User: The target is a DUF3168 domain-containing protein from Cetobacterium: MIKEIAKLLNESELGYLASLGYSSEKSEGIFILDTNSQGVTNTSIEDSIQILVQVNDLVMDPYLKAKEISERIISILKEETGAYQVRSRYVGANSTLQIFSINFKIGGVR

The starting design is a 93-residue minibinder: GKIYVQGENQVIATLIVGKYSVDLWRDEDDGNFYLEFMYNFIRLGDEPAPKEIAEKVKKAYEAGDKEAFLKIMEENKELLLKLAEEAYKKKLQ

This is the structural model for those sequences.
Amino acid sequence: MIKEIAKLLNESELGYLASLGYSSEKSEGIFILDTNSQGVTNTSIEDSIQILVQVNDLVMDPYLKAKEISERIISILKEETGAYQVRSRYVGANSTLQIFSINFKIGGVR
Amino acid sequence: GKIYVQGENQVIATLIVGKYSVDLWRDEDDGNFYLEFMYNFIRLGDEPAPKEIAEKVKKAYEAGDKEAFLKIMEENKELLLKLAEEAYKKKLQ
Repeated sequence: MIKEIAKLLNESELGYLASLGYSSEKSEGIFILDTNSQGVTNTSIEDSIQILVQVNDLVMDPYLKAKEISERIISILKEETGAYQVRSRYVGANSTLQIFSINFKIGGVR
Repeated sequence: GKIYVQGENQVIATLIVGKYSVDLWRDEDDGNFYLEFMYNFIRLGDEPAPKEIAEKVKKAYEAGDKEAFLKIMEENKELLLKLAEEAYKKKLQ
């Protein structure tokens, strides 16, 4: 599931690389985390996913840029995937990065 | 800790205490209110808001009373932090 989301985001011309896991807290990018319990085995699987959007302050108005990218990701998730309970917010800055979190569920039954 | 009223993408209010955060959010599809817990930006989990909190928040939401969200979060600050700490412990298991 998260590999397919990364491919979709990388194909969507967002301007930043989407990758799996939180590989660096110091680099701009889009980071996709599977935050549900691993090792659960059943016939119906709901994935809880978090996407972190990090934009460097070298960009003009990095807060606004991170927000705009986050809004585009939310639109893509709603239109191109079965994502539901999609919510996001500004979570703060880390060094020179502005960071938004997008949290959602996918693959479950409503 | 600090409490913020949010108006973005279904997040209504956020409590921050140290590295813990508790987001109050509303699902636009079912109209229900939920808590989401994070530690150092990383999601721990989410659950329905406790009944007492949900009832108060619903009234404030329907009235458009943003100041009420602050009061509700502050009144329940200790419970919200306890729930976030419990979510952190569950994540470690």

Where does it sit on the target?

Expert: It lies mainly against the target's strands, where Arg87, Arg89 and Lys105 supply positive charge, Thr35, Gln50 and Asn103 polar groups, and Val91 and Ile99 hydrophobic surface. All structures and binding outcomes discussed here are computed, not measured. Each trial is compared with the reference, meaning the best design so far.

User: How should the Phe41Asn variant rank against the starting design?

Expert: Below it in predicted binding. In a binder loop, Phe41 rests against target Val91 and Ile99. Asparagine keeps the backbone hydrogen bond to target Gln50 and still meets Val91, but misses Ile99. A small polar amide probably suits this hydrophobic patch poorly.

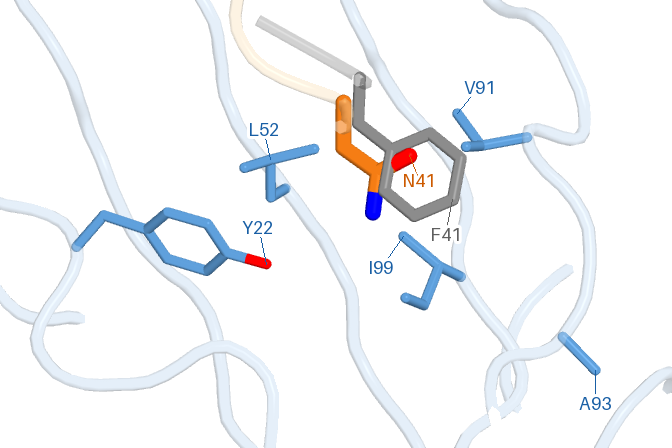
Phe41Asn, with the old side chain gray, the new one orange and target residues, including Val91 and Ile99, blue. Each close-up shows one of several predicted models, with close polar atoms joined by dashes; a bond that most other predictions lack is treated as absent in the text.

User: Does Glu36Gln favour or disfavour binding?

Expert: It is predicted to disfavour binding. Glu36, on the binder's fourth strand, forms a salt bridge with target Arg87 and a hydrogen bond to target Asn103. Glutamine hydrogen-bonds to Arg87 and merely touches Asn103. Since the size hardly changes, the missing charge is the likely cause.

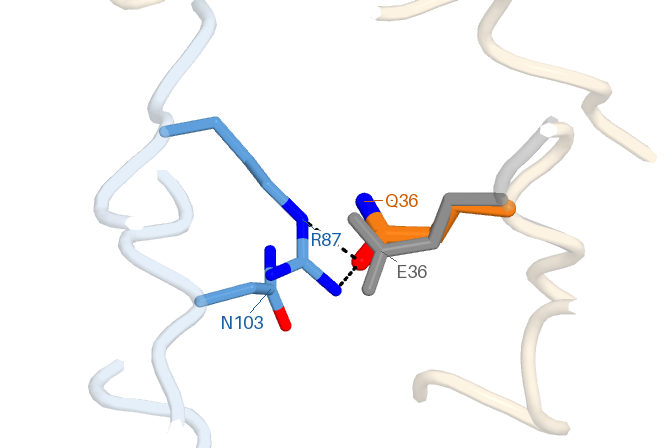
Glu36Gln beside target Arg87 and Asn103.

User: Is the Ile42Val variant worse at binding than the reference?

Expert: No, it is predicted to be equivalent, so the reference stays. On the binder's fifth strand, either side chain lies against target Tyr22, and valine also meets target Leu33. Binder Arg43 loses its contact with target Asn103. A slightly smaller hydrophobic residue seems adequate.

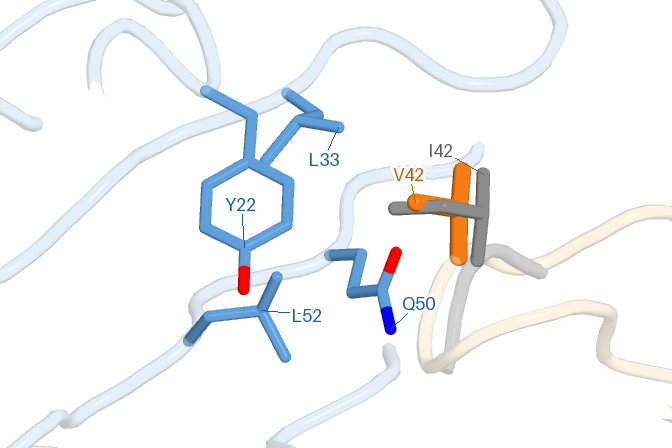
Ile42Val near target Tyr22 and Leu33.

User: Characterise the effect of Glu36Trp on binding.

Expert: Strongly unfavourable: predicted binding suffers greatly. This variant cannot be placed reliably on the target, so its contacts are unknown. Tryptophan cannot form the salt bridge to target Arg87, and its bulk may crowd the site.

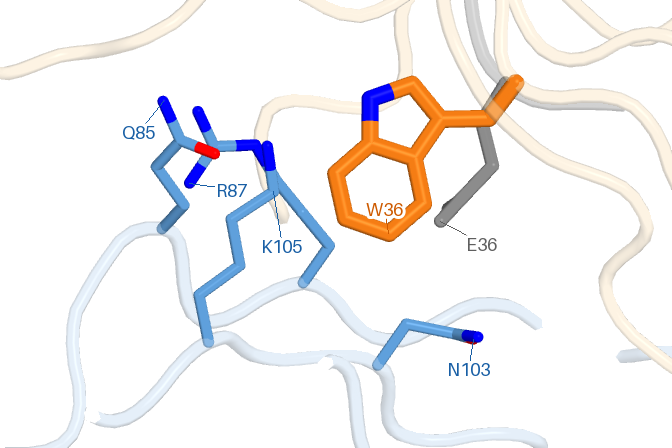
Glu36Trp with target Gln85, Arg87, Asn103 and Lys105.

User: With Leu24Val in the binder, would the complex be more or less stable?

Expert: About equally stable, as modelled, and leucine stays. Neither residue at this third-strand position makes lasting contact with the target. Contacts shift elsewhere, with binder Gln6 reaching target Arg89 and binder Gln10 losing its hydrogen bond to target Val86, without evident net effect.

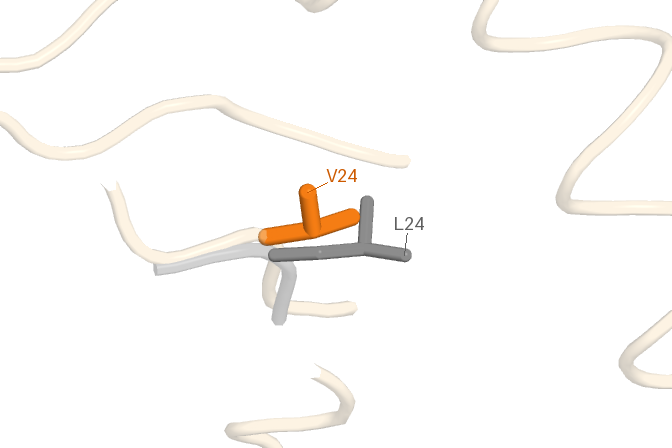
Leu24Val, with no target residue close enough to be drawn.

User: After Gln10Asn, does the binder bind more or less avidly?

Expert: More avidly, by prediction, and this becomes the reference. The shorter loop residue keeps the hydrogen bond to the backbone of target Val86 and now nestles against target Arg87. Binder Asn9 gains a backbone-to-backbone hydrogen bond with target Ser88, binder Val11 touches that serine, and binder Thr14 hydrogen-bonds to target Arg89. Shortening the side chain may let the loop settle closer to the target strand.

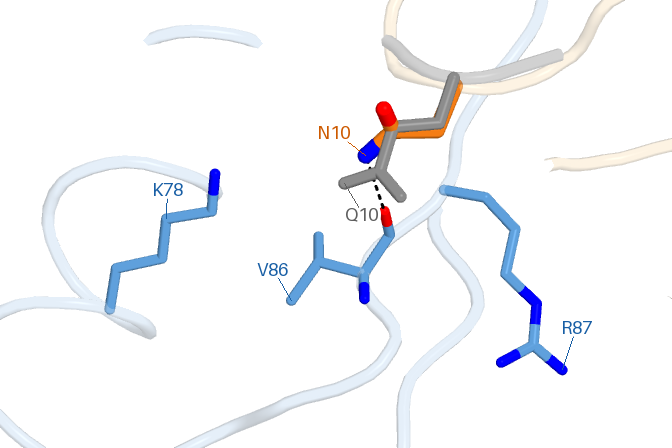
Gln10Asn with target Lys78, Val86 and Arg87.

User: Where does Ile42Glu rank against this reference?

Expert: Far below it in predicted binding. Binder Ile42 lies against target Tyr22 and Leu33, whereas the glutamate variant yields no trustworthy arrangement of the complex. Given that valine is tolerated, the likely problem is putting a charge against hydrophobic surface.

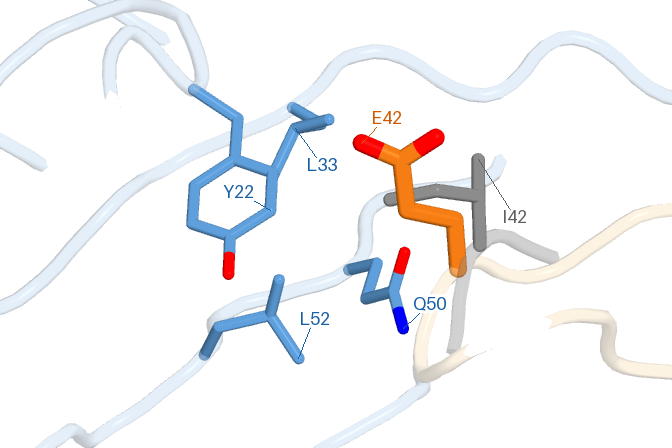
Ile42Glu near target Tyr22, Leu33 and Leu52.

User: Comment on whether Phe41Leu favours or disfavours binding.

Expert: It is predicted to do neither, and phenylalanine stays. Leucine keeps the backbone hydrogen bond to target Gln50 and the contact with target Val91, but misses target Ile99. Asparagine makes those same contacts and fares worse, so contacts alone do not separate them. Hydrophobic character probably matters more than reaching Ile99.

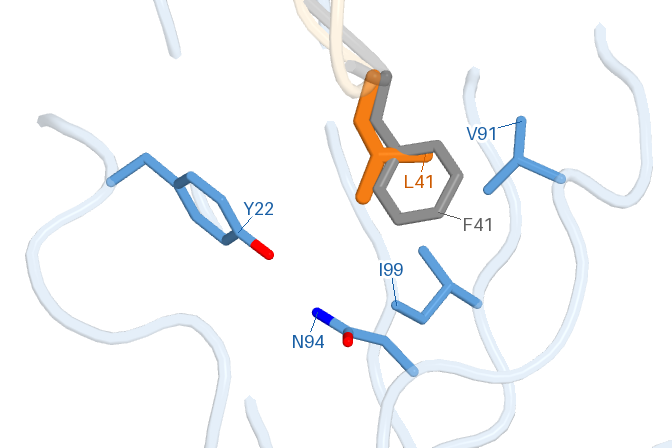
Phe41Leu with target Val91, Asn94 and Ile99.

User: Is the Glu28Phe variant worse at binding than the reference?

Expert: Yes, it is predicted to be worse. Glu28 reaches from a binder loop to form a salt bridge with target Lys78, while phenylalanine finds no consistent partner. Binder Thr14 also parts from target Arg89. Giving up the charge pair plausibly contributes to the decline.

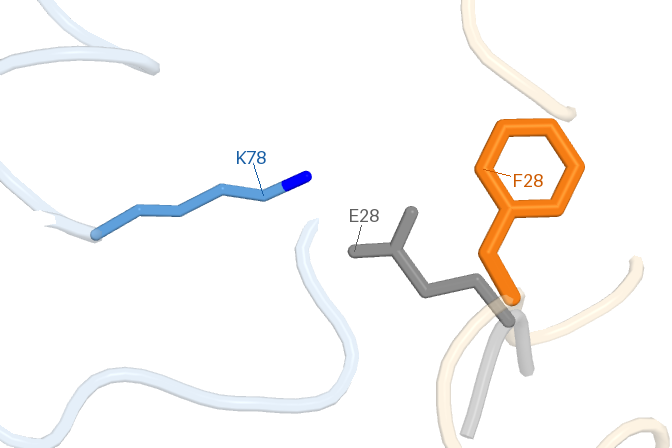
Glu28Phe beside target Lys78.

User: What effect does Asp23Ile have on binding?

Expert: A very unfavourable one: computed binding falls sharply. Asp23, on the binder's third strand, lies against target Arg89 and forms a salt bridge with it. With isoleucine, the binder's placement is too uncertain to read contacts from. Presumably the arginine needs its negative partner.

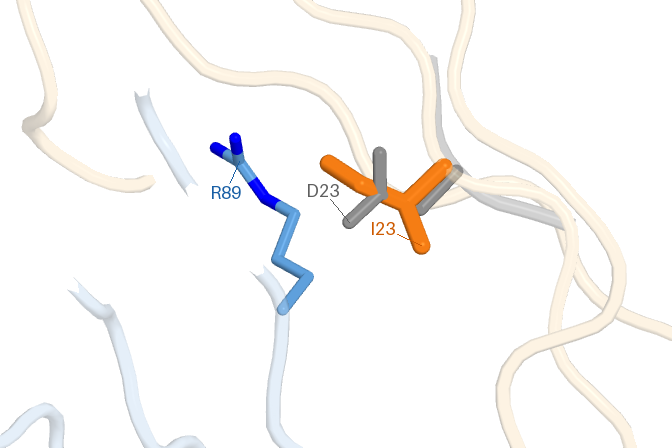
Asp23Ile beside target Arg89.

User: Would Ser21Arg make the complex more or less stable?

Expert: Less stable, according to the prediction. Ser21, also on the binder's third strand, hydrogen-bonds to target Arg89. Arginine touches target Arg89 and Val91 and bonds to the Val91 backbone, but brings its positive charge close to Arg89. Repulsion, along with lost packing at binder Asn10 and Val11, may outweigh the added contacts.

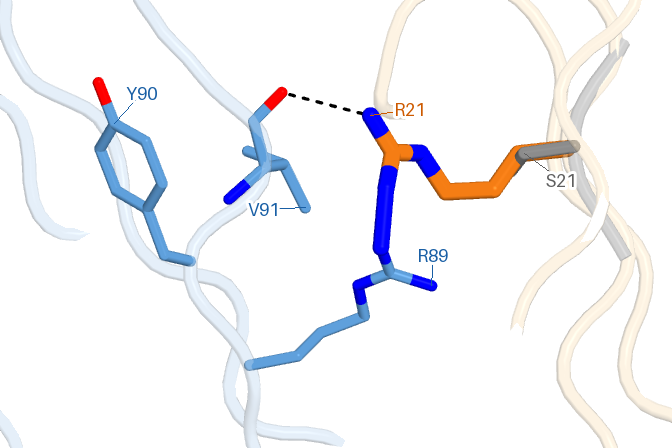
Ser21Arg with target Arg89, Tyr90 and Val91.

User: After Glu36Asp, is the target bound more or less avidly?

Expert: Apparently neither; predicted binding looks unchanged, so the reference keeps glutamate. Aspartate preserves the salt bridge to target Arg87 but no longer reaches target Asn103, and binder Lys91 loses its hydrogen bond to the backbone of target Thr35. The charge seems to be the important part.

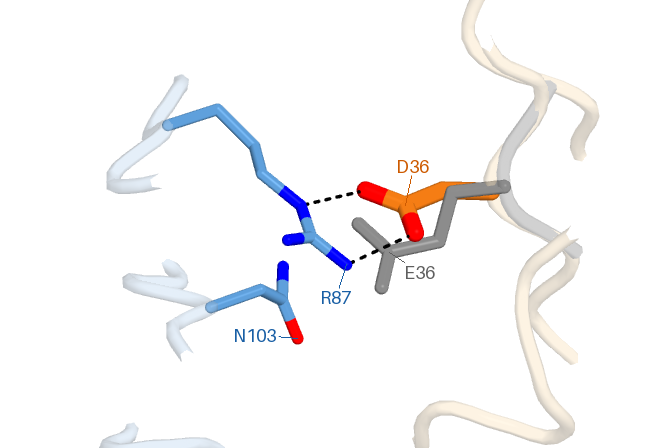
Glu36Asp beside target Arg87 and Asn103.

User: How should Ser21Thr be ranked against the reference?

Expert: Far below it in modelled binding. Where serine hydrogen-bonds to target Arg89, threonine only grazes it. Binder Thr14 also loses its hydrogen bond to that arginine, and binder Asn10 and Val11 lose some packing. The extra methyl group may misalign the hydroxyl in a tight space, though the contacts hardly explain so large a drop.

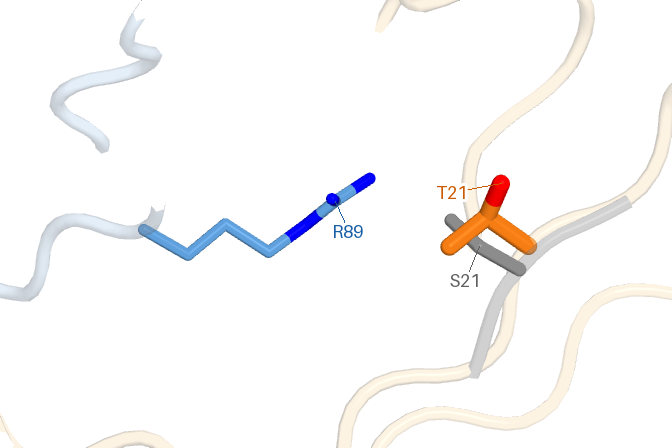
Ser21Thr beside target Arg89.

User: Does Glu36Gly favour or disfavour binding?

Expert: It strongly disfavours predicted binding. Glycine scarcely reaches target Arg87, and both the salt bridge and the hydrogen bond to target Asn103 vanish. Binder Asp23 picks up a salt bridge to Arg87, apparently without compensating, while binder Asn9 and Val11 lose contacts. Glycine may also loosen the binder's strand.

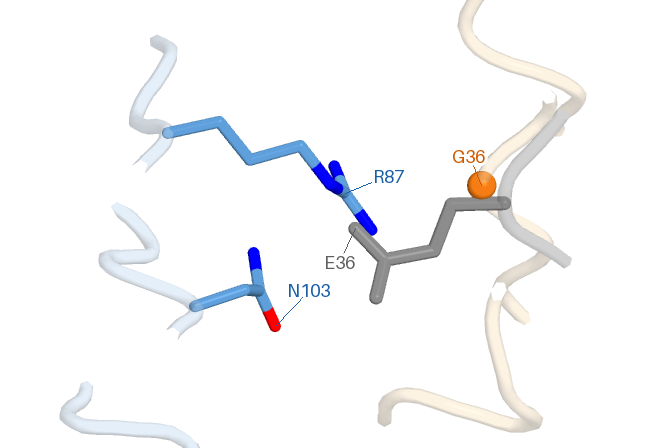
Glu36Gly near target Arg87 and Asn103.

User: Does the Glu36Met variant bind worse than the reference?

Expert: Yes, it is expected to. Methionine still leans on target Asn103, but neither hydrogen-bonds to it nor pairs with target Arg87. Binder Asp46 also loses its salt bridge to target Lys105. As with glutamine, similar length seems no substitute for negative charge.

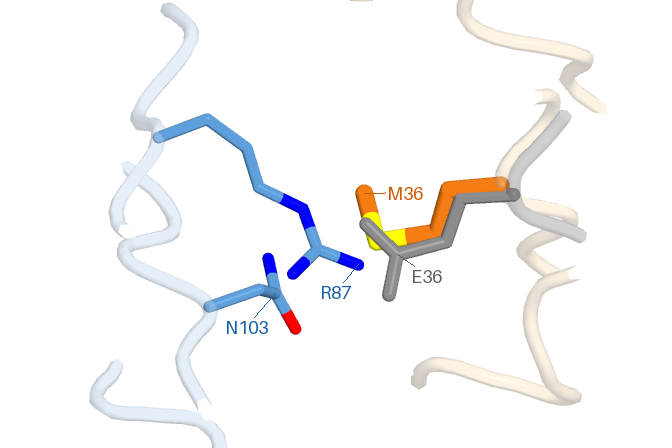
Glu36Met with target Arg87 and Asn103.

User: Characterise the effect of Arg43Leu on binding.

Expert: Favourable: predicted binding improves, and the substitution joins Gln10Asn in the reference. Arg43, on the binder's fifth strand, hydrogen-bonds to target Thr35 but sits near the like charge of target Arg87. Leucine gives up that bond, keeps the backbone hydrogen bond to target Gln50, and fits against target Thr35, Gln50 and Asn103. Relief of repulsion and better packing probably both help, even though binder Thr14 loses touch with target Arg89.

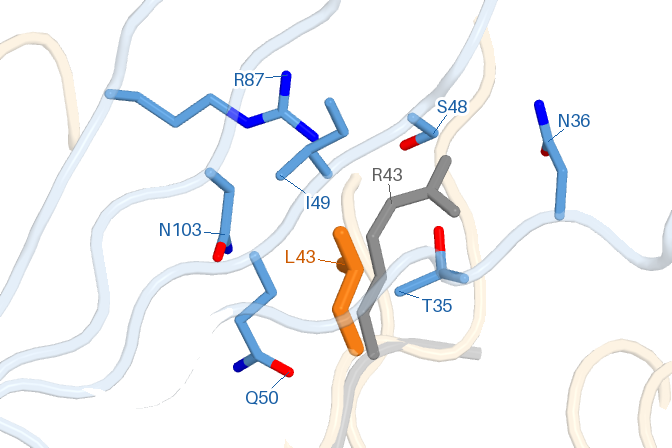
Arg43Leu among target Thr35, Gln50, Arg87 and Asn103.

User: If Glu36Asp goes into this reference, is the complex more or less stable?

Expert: More stable, as computed, and the substitution is carried forward. Aspartate packs less than glutamate but keeps the salt bridge to target Arg87 and, this time, the hydrogen bond to target Asn103. Binder Asp46 loses its salt bridge to Arg87. Only Arg43Leu distinguishes this from the earlier, neutral trial, so leucine may let the shorter acid sit better between its partners.

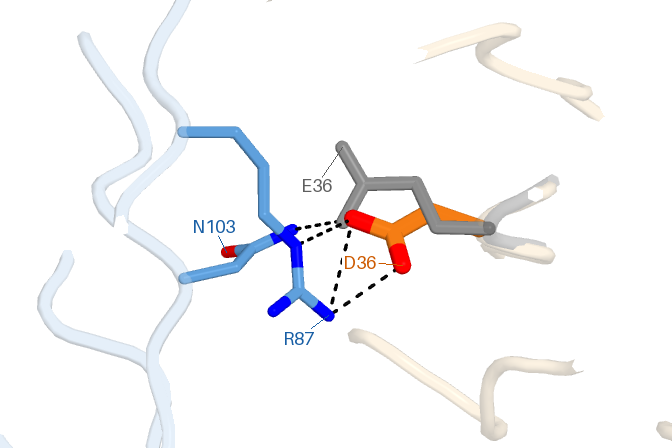
Glu36Asp in the Leu43 binder, beside target Arg87 and Asn103.

User: After Asn9Gln, does the binder bind more or less avidly?

Expert: Neither, it seems; modelled binding is about the same, and asparagine stays. Both loop residues touch target Ser88 and share a backbone-to-backbone hydrogen bond with it. Glutamine also reaches target Ile74, and binder Glu8 gains hydrogen bonds to target Tyr63 and the Tyr90 backbone, while binder Phe41 parts from target Asn94. The added contacts bring no clear benefit.

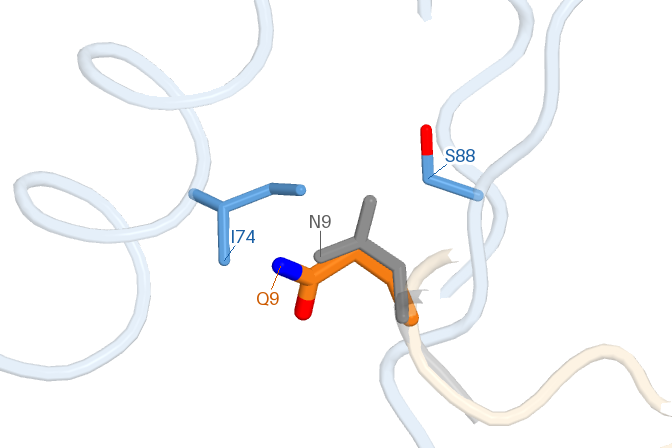
Asn9Gln with target Ile74 and Ser88.

User: Which design is best overall?

Expert: The one carrying Gln10Asn + Glu36Asp + Arg43Leu, which is predicted to bind far better than the start, with a confidently modelled interface.

Its sequence is: GKIYVQGENNVIATLIVGKYSVDLWRDEDDGNFYLDFMYNFILLGDEPAPKEIAEKVKKAYEAGDKEAFLKIMEENKELLLKLAEEAYKKKLQ

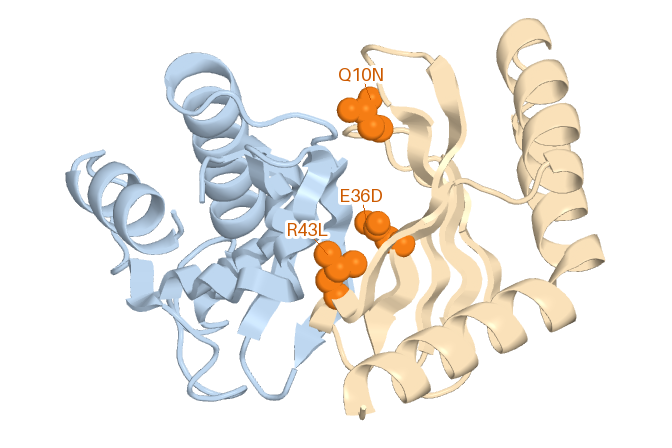
The whole final complex, with the target pale blue, the binder pale orange and the side chains changed by Gln10Asn + Glu36Asp + Arg43Leu as orange spheres.

User: What does this target want from a binder?

Expert: The predictions favour acidic partners for its positive residues: binder Asp23 for target Arg89, binder Glu28 for target Lys78, and an acid at binder position 36 for target Arg87, preferably aspartate once position 43 is leucine. They also favour compact polar residues along the target strand, with binder Ser21 at Arg89 and binder Asn10 at the Val86 backbone.

Binder positions 41 to 43 do best with hydrophobic side chains: phenylalanine or leucine at 41 against target Val91, isoleucine or valine at 42 against target Tyr22 and Leu33, and leucine at 43 against target Thr35, Gln50 and Asn103.

The predictions argue against placing arginine beside the target's arginines, removing the charge at binder positions 23, 28 or 36, or making 41 or 42 polar. At binder position 21, even the small step from serine to threonine is best avoided.